Client: My target is Rv0095c, an uncharacterized protein from Mycobacterium tuberculosis, or possibly one domain of it: MLANSREELVEVFDALDADLDRLDEVSFEVLSTPERLRSLERLECLARRLPAAQHTLINQLDTQASEEELGGTLCCALANRLRITKPEAGRRSAEAKP

My starting design is an 85-residue minibinder: GKEEVEGTIEILELLKEIHIETFEFLQELSEISINSLKEKGDSKENKKKIKNTRKMAKEVDEMHEKDSKIVNRVIKKWKEMLAAL

Predicted starting complex, target first:
């Protein structure tokens, strides 16, 4: 892959990180109860879109990465790098399968 | 290979959708906040809060235009790469 394309992929992730930083700065104190409920619905919709990207990445690791590159099995690598338990890594790996 | 490029494009499209939805959410929150503060009256504190909210909304607009150009360009490059395979 071209070096410029990799740097631009990183910029896309950085833009998402910046969006999340802005959401962390939002004050909900002026919102009414209905407006707070709508805000929770919007946040839930955002949260539900992330697993699809996660599943794609896990499938790419499962099909393309060697155990030498991972430093172990996929499940162990996920547990270590994501700082989750092995049972949770196993669940995410199973959910990512097509 | 072709499948790996397709997977990357899928990730990029999902990130684009999240970026657009986050932008729309932030703009909606700004609009709601300004309207609520106007209804509470013209206190000095409320006017300051409205000014700060408009500043944030402008920053969000500027970042959205910049980031959308980057995201669309990256997606276009990856789709061209796929077509060449």
């Amino acid at each position: 892959m071209l070096a410029n394309s990799r740097e631009e992929l990183v910029e896309v992730f950085d833009a998402l990180d910046a969006d999340l930083d802005r959401l962390d700065e939002v004050s909900f104190e002026v919102l009414s109860t209905p407006e707070r409920l709508r805000s929770l619905e919007r946040l839930e919709c955002l949260a539900r879109r992330l697993p699809a990207a996660q599943h794609t990445l896990i499938n790419q690791l499962d099909t393309q990465a060697s155990e030498e590159e991972l430093g172990g099995t996929l499940c162990c690598a996920l547990a270590n790098r994501l700082r989750i338990t092995k049972p949770e890594a196993g669940r995410r790996s199973a959910e990512a399968k097509p | 290979g072709k499948e790996e490029v397709e997977g990357t494009i899928e990730i990029l499209e999902l990130l684009k959708e999240i970026h657009i939805e986050t932008f729309e959410f932030l703009q909606e929150l700004s609009e709601i906040s300004i309207n609520s503060l106007k209804e509470k009256g013209d206190s000095k504190e409320n006017k300051k809060k409205i000014k700060n909210t408009r500043k944030m909304a402008k920053e969000v607009d500027e970042m959205h235009e910049k980031d959308s150009k980057i995201v669309n360009r990256v997606i276009k490059k990856w789709k061209e790469m796929l077509a060449a395979l």

What does the site look like?

Consultant: It is mostly helical. Target residues such as Leu9, Val12, Leu16, Leu23 and Leu46 form a long hydrophobic strip, bordered by the charges of Glu8, Asp19, Arg22, Arg42 and Arg49. The binder lays two helices along it. All the structures and outcomes I describe are computational predictions for this interface, with nothing measured. Each variant is compared with the reference, meaning the best design so far.

Client: Take glycine 7 to serine, isoleucine 18 to tryptophan and glutamate 24 to tryptophan, all in the binder's first helix.

Consultant: Ile18 sits against target Leu16, Arg49 and Leu50, while the other two hardly reach the target. The variant is predicted to be neutral. Trp18 adds target Asp19, Leu20 and Leu46, with a hydrogen bond to the Leu46 backbone, and Ser7 meets target Gln60. Trp24 stays peripheral. The added contacts bring no evident gain, and the reference stands.

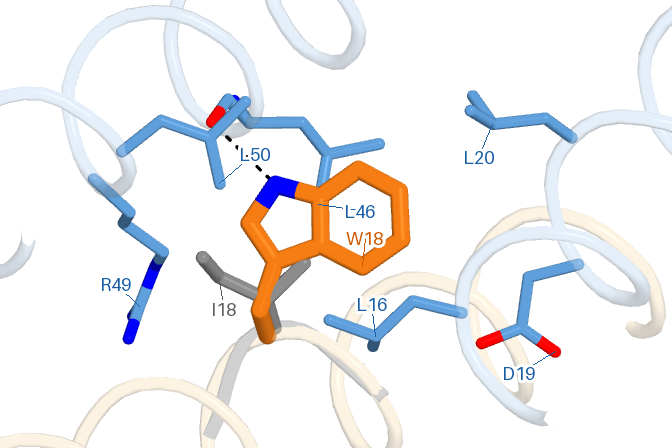
Isoleucine 18 to tryptophan, with the old side chain gray, the new one orange, and target residues including Leu16, Leu46 and Leu50 blue. The close-ups each come from a single predicted structure, whose polar contacts are dashed; the description keeps to bonds found in a majority of the models.

Client: What about glutamate 4 to tyrosine?

Consultant: Glu4, near the start of the first helix, rests on target Gln64. Predicted affinity is essentially unchanged. Tyr4 keeps that contact and adds target Gln60, including a hydrogen bond from its own backbone, but this end of the interface seems to contribute little.

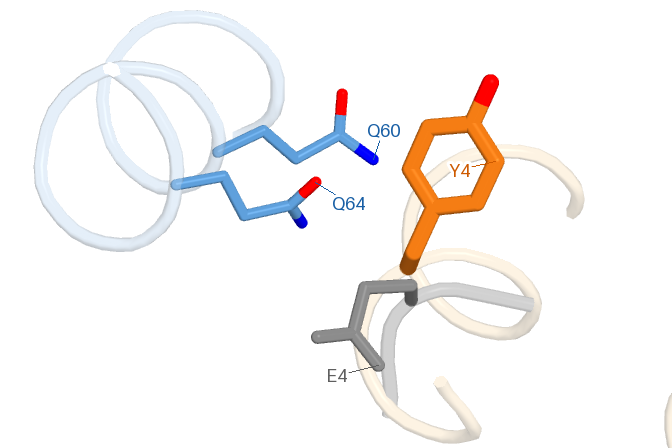
Glutamate 4 to tyrosine, beside target Gln60 and Gln64.

Client: And isoleucine 18 to tryptophan with glutamate 21 to leucine and valine 74 to glutamate?

Consultant: Ile18 lies on the hydrophobic strip, Glu21 forms a salt bridge with target Arg49, and Val74, in the second helix, touches target Glu8 and Val12. Predicted affinity decreases. No reliable bound arrangement emerges, so there are no new contacts to interpret. A carboxylate at 74 could be repelled by target Glu8, and Leu21 cannot form a salt bridge, but neither effect is isolated.

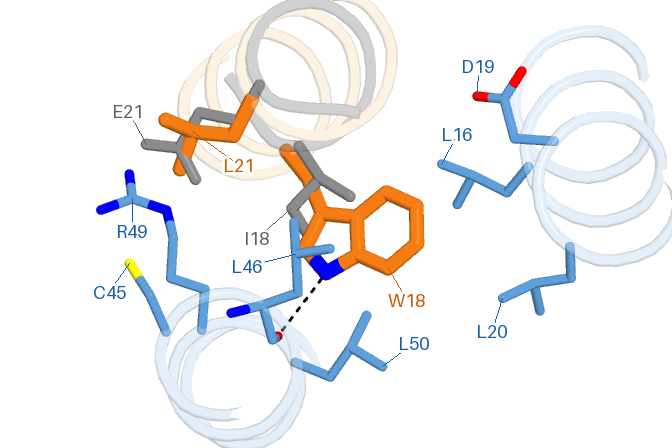
Isoleucine 18 to tryptophan and glutamate 21 to leucine, with target Leu16, Leu46 and Arg49.

Client: How about isoleucine 11 to leucine, histidine 19 to methionine and threonine 22 to leucine?

Consultant: All are in the first helix. Ile11 touches target Thr56 and Leu57, His19 hydrogen-bonds to target Asp19, and Thr22 lies against that aspartate and Leu23. Predicted affinity increases greatly, and this becomes the reference. On the target, Leu11 now meets Phe13, Ala53 and Leu57, Met19 covers Val12, Ala15 and Leu16, and Leu22 reaches Asp19, Leu20 and Leu46. Fuller burial of the hydrophobic strip is the likely reason, though no single swap can take the credit.

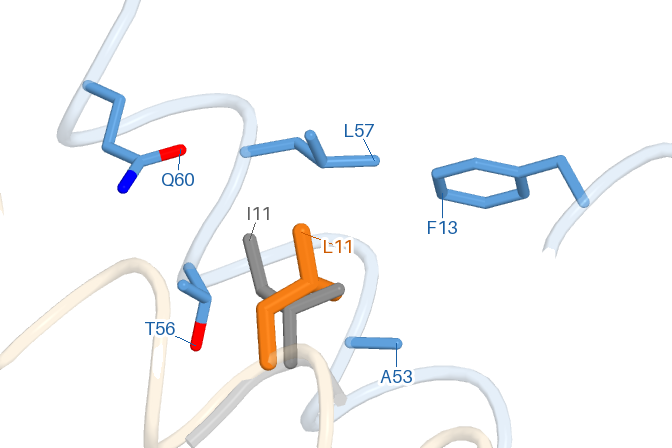
Isoleucine 11 to leucine, among target Phe13, Ala53, Thr56 and Leu57.

Client: What does phenylalanine 25 to glutamine do?

Consultant: Phe25 nestles among target Leu23, Ser39, Arg42 and Leu43. The swap is predicted to be deleterious. Gln25 hydrogen-bonds to the backbone of target Arg42 and touches Leu46, but gives up the ring's other partners. A polar amide probably cannot replace an aromatic ring between those leucines.

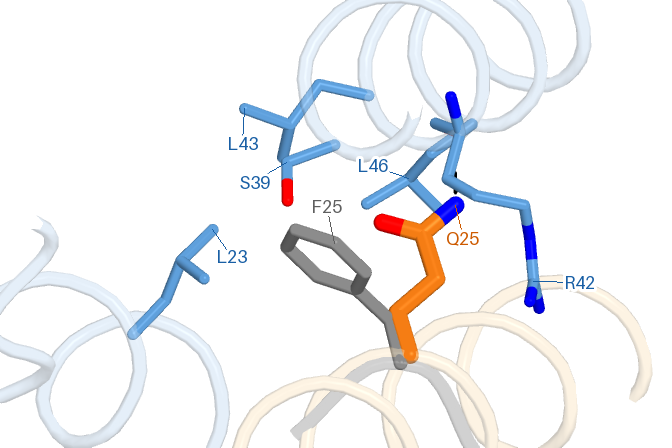
Phenylalanine 25 to glutamine, with target Leu23, Ser39, Arg42 and Leu43.

Client: Suppose isoleucine 18 to tryptophan comes with aspartate 67 to glutamate and isoleucine 70 to histidine.

Consultant: Ile18 still contacts target Leu16, Arg49 and Leu50. In the second helix, Asp67 touches target Ala15 close to the like-charged Asp19, and Ile70 touches target Glu11. The predicted effect is neutral. Trp18 and His70 hydrogen-bond to the target backbone at Leu46 and Glu8 respectively, but Glu67 preserves the likely repulsion, and some first-helix contacts are lost. Gains and losses may cancel.

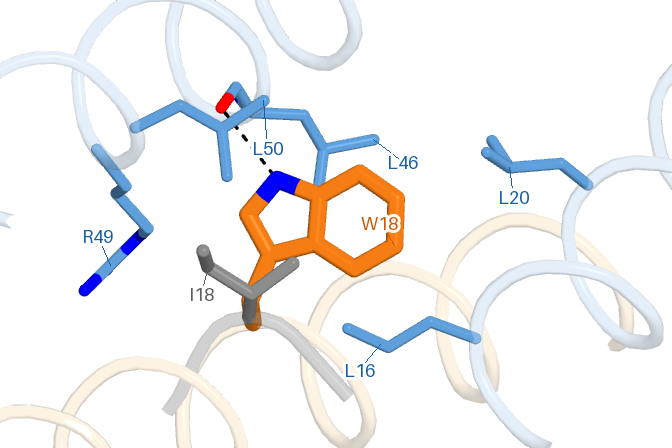
Isoleucine 18 to tryptophan, surrounded by target Leu16, Leu20, Leu46, Arg49 and Leu50.

Client: And serine 36 to leucine?

Consultant: Ser36, far along the first helix, touches target Val30 and hydrogen-bonds to Glu35. Predicted affinity holds steady. Leu36 leans on target Val30, Leu31 and Glu35, apparently an even trade of a hydrogen bond for nonpolar contact.

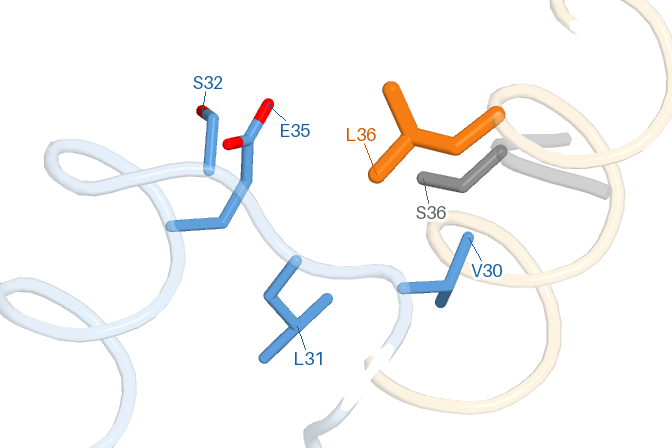
Serine 36 to leucine, near target Val30, Leu31 and Glu35.

Client: What of glutamate 21 to tyrosine with arginine 73 to asparagine?

Consultant: In this reference, Glu21 pairs with target Arg42 and touches Leu46, while Arg73 forms salt bridges with target Glu8 and Glu11. Together the swaps are predicted to be neutral. Tyr21 hydrogen-bonds to target Arg42 and spreads over Cys45, Leu46 and Arg49, whereas Asn73 has no lasting contact. Either the ring compensates or those salt bridges are worth little.

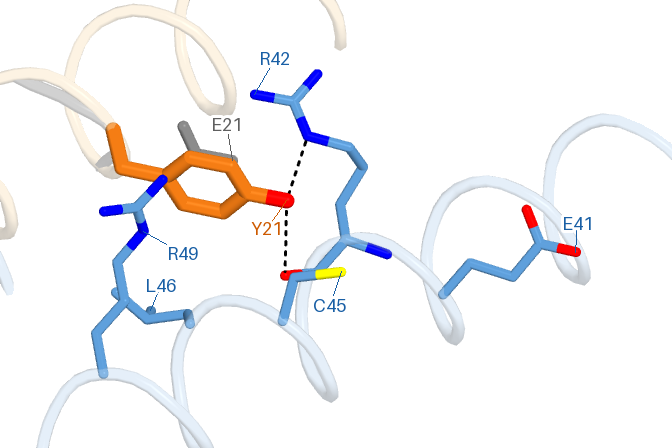
Glutamate 21 to tyrosine, with target Arg42, Cys45, Leu46 and Arg49.

Client: Does lysine 77 to asparagine matter?

Consultant: Lys77, late in the second helix, forms a salt bridge with target Glu8. Predicted affinity stays about level. Asn77 hydrogen-bonds to the same glutamate, which suggests that an uncharged polar partner is enough here.

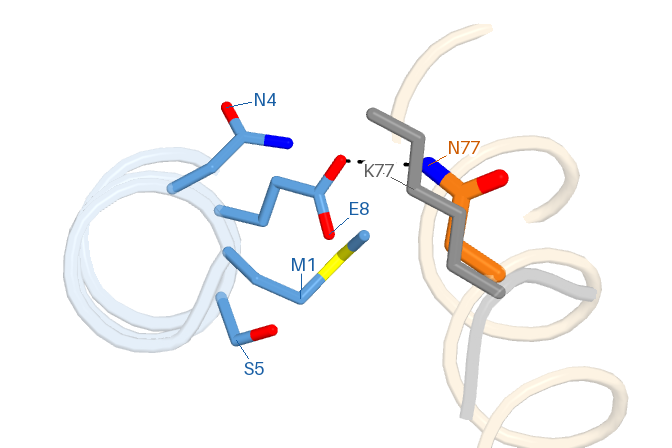
Lysine 77 to asparagine, beside target Ser5 and Glu8.

Client: Then aspartate 67 to histidine with lysine 77 to arginine?

Consultant: Asp67 sits on target Ala15 near Asp19, and Lys77 pairs with target Glu8. This variant is predicted to be slightly beneficial, and both swaps enter the reference. His67 hydrogen-bonds to target Asp19 and the Ala15 backbone, while Arg77 keeps the salt bridge. Replacing repulsion between two acids with a hydrogen bond plausibly helps, although the swaps are not separated.

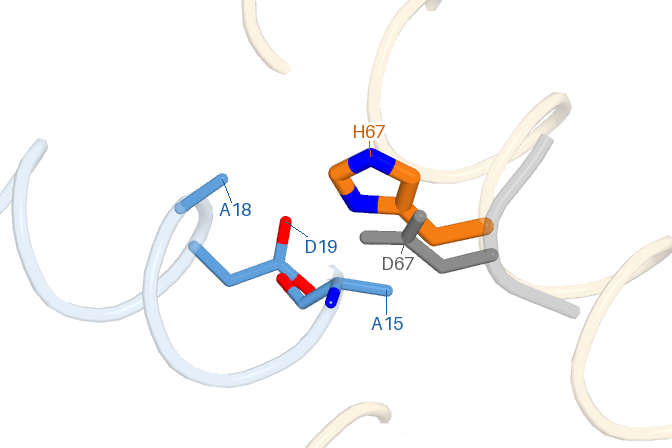
Aspartate 67 to histidine, with target Ala15, Ala18 and Asp19.

Client: How does isoleucine 70 to leucine fare?

Consultant: Ile70 rests against target Glu11. The change is predicted to be neutral. Leu70 also reaches target Val12, but the two similarly sized hydrophobic side chains seem to serve equally well.

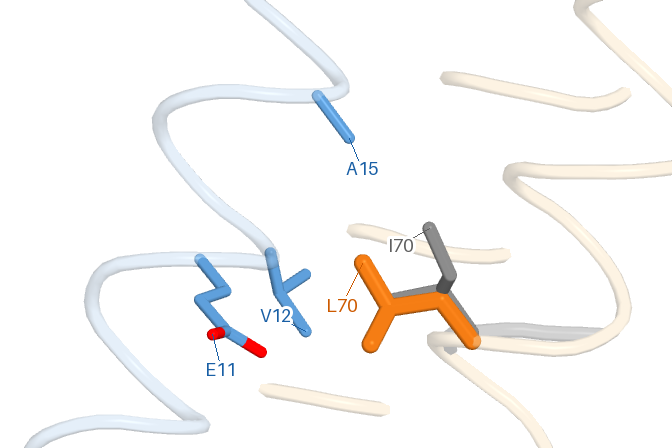
Isoleucine 70 to leucine, near target Glu11, Val12 and Ala15.

Client: And glutamate 4 to leucine?

Consultant: Here Glu4 only grazes target Gln60 and Gln64. There is no appreciable shift in predicted affinity. Leu4 is just as loosely engaged, so this position appears indifferent to acidic, aromatic or aliphatic chemistry.

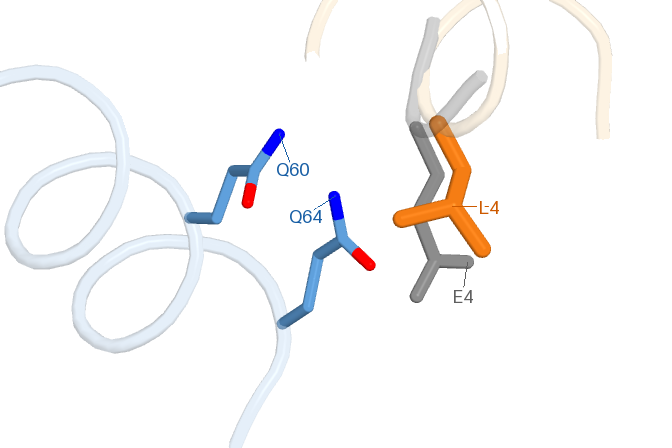
Glutamate 4 to leucine, with target Gln60 and Gln64.

Client: Consider leucine 11 to glutamine, methionine 56 to tyrosine and tryptophan 78 to glutamine.

Consultant: Leu11 touches target Ala53. Toward opposite ends of the second helix, Met56 meets target Glu25, and Trp78 covers target Ser5 and Leu9. Predicted affinity decreases slightly. Gln11 shifts to target Thr56 and Leu57, Tyr56 adds a hydrogen bond to the target's Arg22 backbone, and Gln78 merely brushes Ser5. Losing hydrophobic side chains at 11 and 78 may outweigh anything the tyrosine offers.

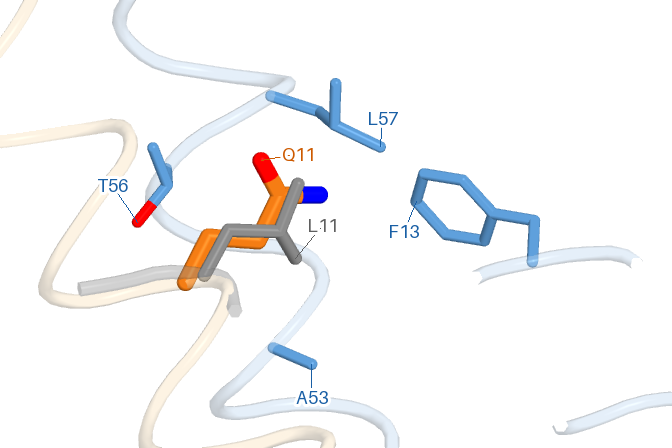
Leucine 11 to glutamine, among target Phe13, Ala53, Thr56 and Leu57.

Client: What about leucine 14 to isoleucine?

Consultant: Leu14, in the first helix, lies over target Ala52 and Ala53. Predicted affinity increases slightly, so Ile14 is carried forward. It touches the same alanines, so its own contacts do not explain the gain. Its branching may subtly reseat the binder, since binder Val60 now meets target Arg22 and Met63 meets target Ala18.

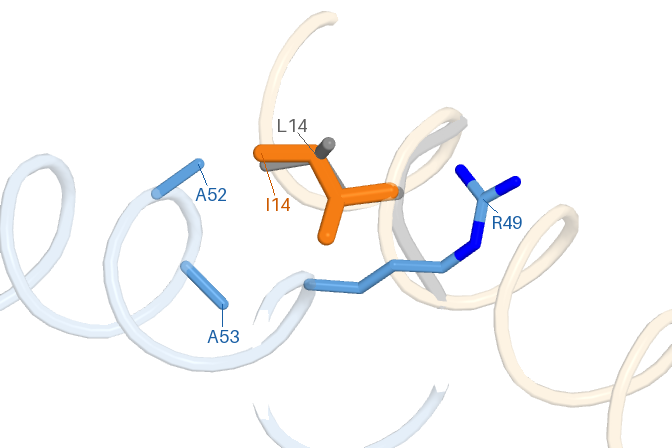
Leucine 14 to isoleucine, beside target Arg49, Ala52 and Ala53.

Client: And threonine 8 to histidine, glutamate 17 to tryptophan and tryptophan 78 to threonine?

Consultant: Thr8 and Trp78 both touch target Leu9, Trp78 also touches Ser5, and Glu17 forms a salt bridge with target Arg49. The combination is predicted to be deleterious. His8 hydrogen-bonds to target Gln60, Trp17 lies on target Cys45 and Arg49, and Thr78 makes no stable contact. Binder Leu12 also loses target Leu9 and Val12. Uncovering that end of the strip is a likely cost, perhaps along with the lost salt bridge.

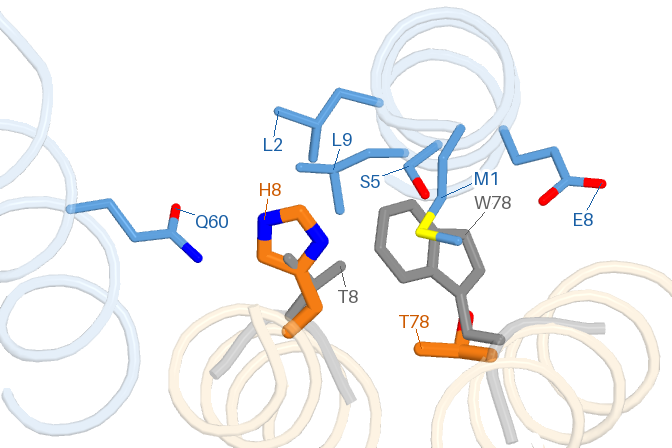
Threonine 8 to histidine and tryptophan 78 to threonine, with target Ser5, Leu9 and Gln60.

Client: What happens with leucine 11 to histidine, leucine 22 to lysine and methionine 63 to serine?

Consultant: On the target, Leu11 contacts Ala53, Thr56 and Leu57, Leu22 sits among Asp19, Leu20, Leu23 and Leu46, and Met63 touches Ala18 and Arg22. Predicted affinity decreases sharply. His11 hydrogen-bonds to the target's Ala53 backbone, Lys22 forms a salt bridge with target Asp19, and Ser63 hydrogen-bonds to that aspartate. These polar links probably cannot repay the lost hydrophobic contact or the cost of placing a charge beside leucines.

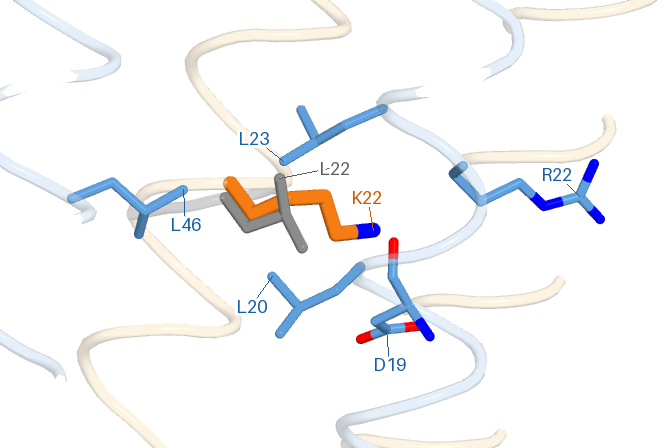
Leucine 22 to lysine, among target Asp19, Leu20, Leu23 and Leu46.

Client: How about leucine 22 to threonine, leucine 29 to valine and methionine 56 to phenylalanine?

Consultant: Leu22 has those same neighbors, Leu29 touches Val26 and Phe28 in a target loop, and Met56 touches target Glu25. The variant is predicted to be beneficial and becomes the reference. Thr22, the starting residue, keeps all those neighbors except Leu46. Val29 adds target Leu31, and Phe56 spans target Arg22, Glu25 and Val26. A closer fit around the loop may be responsible, as binder Phe25 and Leu26 also gain contacts there, but the individual contributions are unresolved.

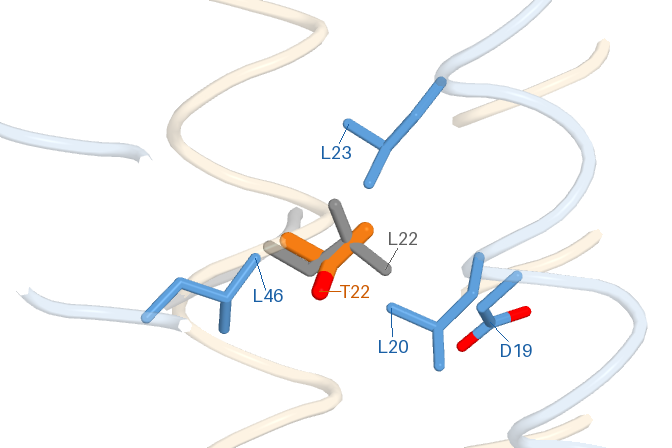
Leucine 22 to threonine, with target Asp19, Leu20, Leu23 and Leu46.

Client: Which design ranks best overall?

Consultant: That last reference does: GKEEVEGTIELLEILKEIMIETFEFLQEVSEISINSLKEKGDSKENKKKIKNTRKFAKEVDEMHEKHSKIVNRVIKRWKEMLAAL

It differs from the start by Leu11, Ile14, Met19, Val29, Phe56, His67 and Arg77. Its predicted affinity is far higher, although the modelled interface is only moderately confident.

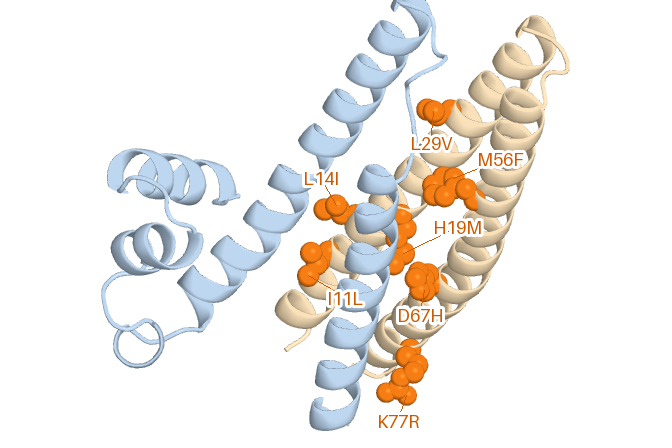
The whole final complex, with the target pale blue, the binder pale orange, and side chains that differ from the start as orange spheres.

Client: So what does this target want from a binder?

Consultant: The predictions favor a continuous hydrophobic face on the binder's first helix, with aliphatic side chains at 11, 12, 14, 15 and 18, methionine at 19, and phenylalanine at 25, where glutamine alone is predicted to be deleterious. Binder Val29 and Phe56 fit around the target's Val26 loop, and Trp78 covers target Leu9 at the other end. Threonine and leucine at 22 both appear in favored variants.

Along the borders, the predictions favor complementary polar groups: binder His67 facing target Asp19, Glu17 facing target Arg49, and a hydrogen-bond donor at 77 facing target Glu8. Binder positions 4, 36 and 70 look tolerant, and tryptophan at 18 shows no advantage.

They disfavor variants with polar residues at 11, lysine at 22, an acid at 74, or smaller polar residues at 63 and 78, though each of those warnings rests on combined swaps. Above all, they argue against trading cover of the hydrophobic strip for extra hydrogen bonds or salt bridges.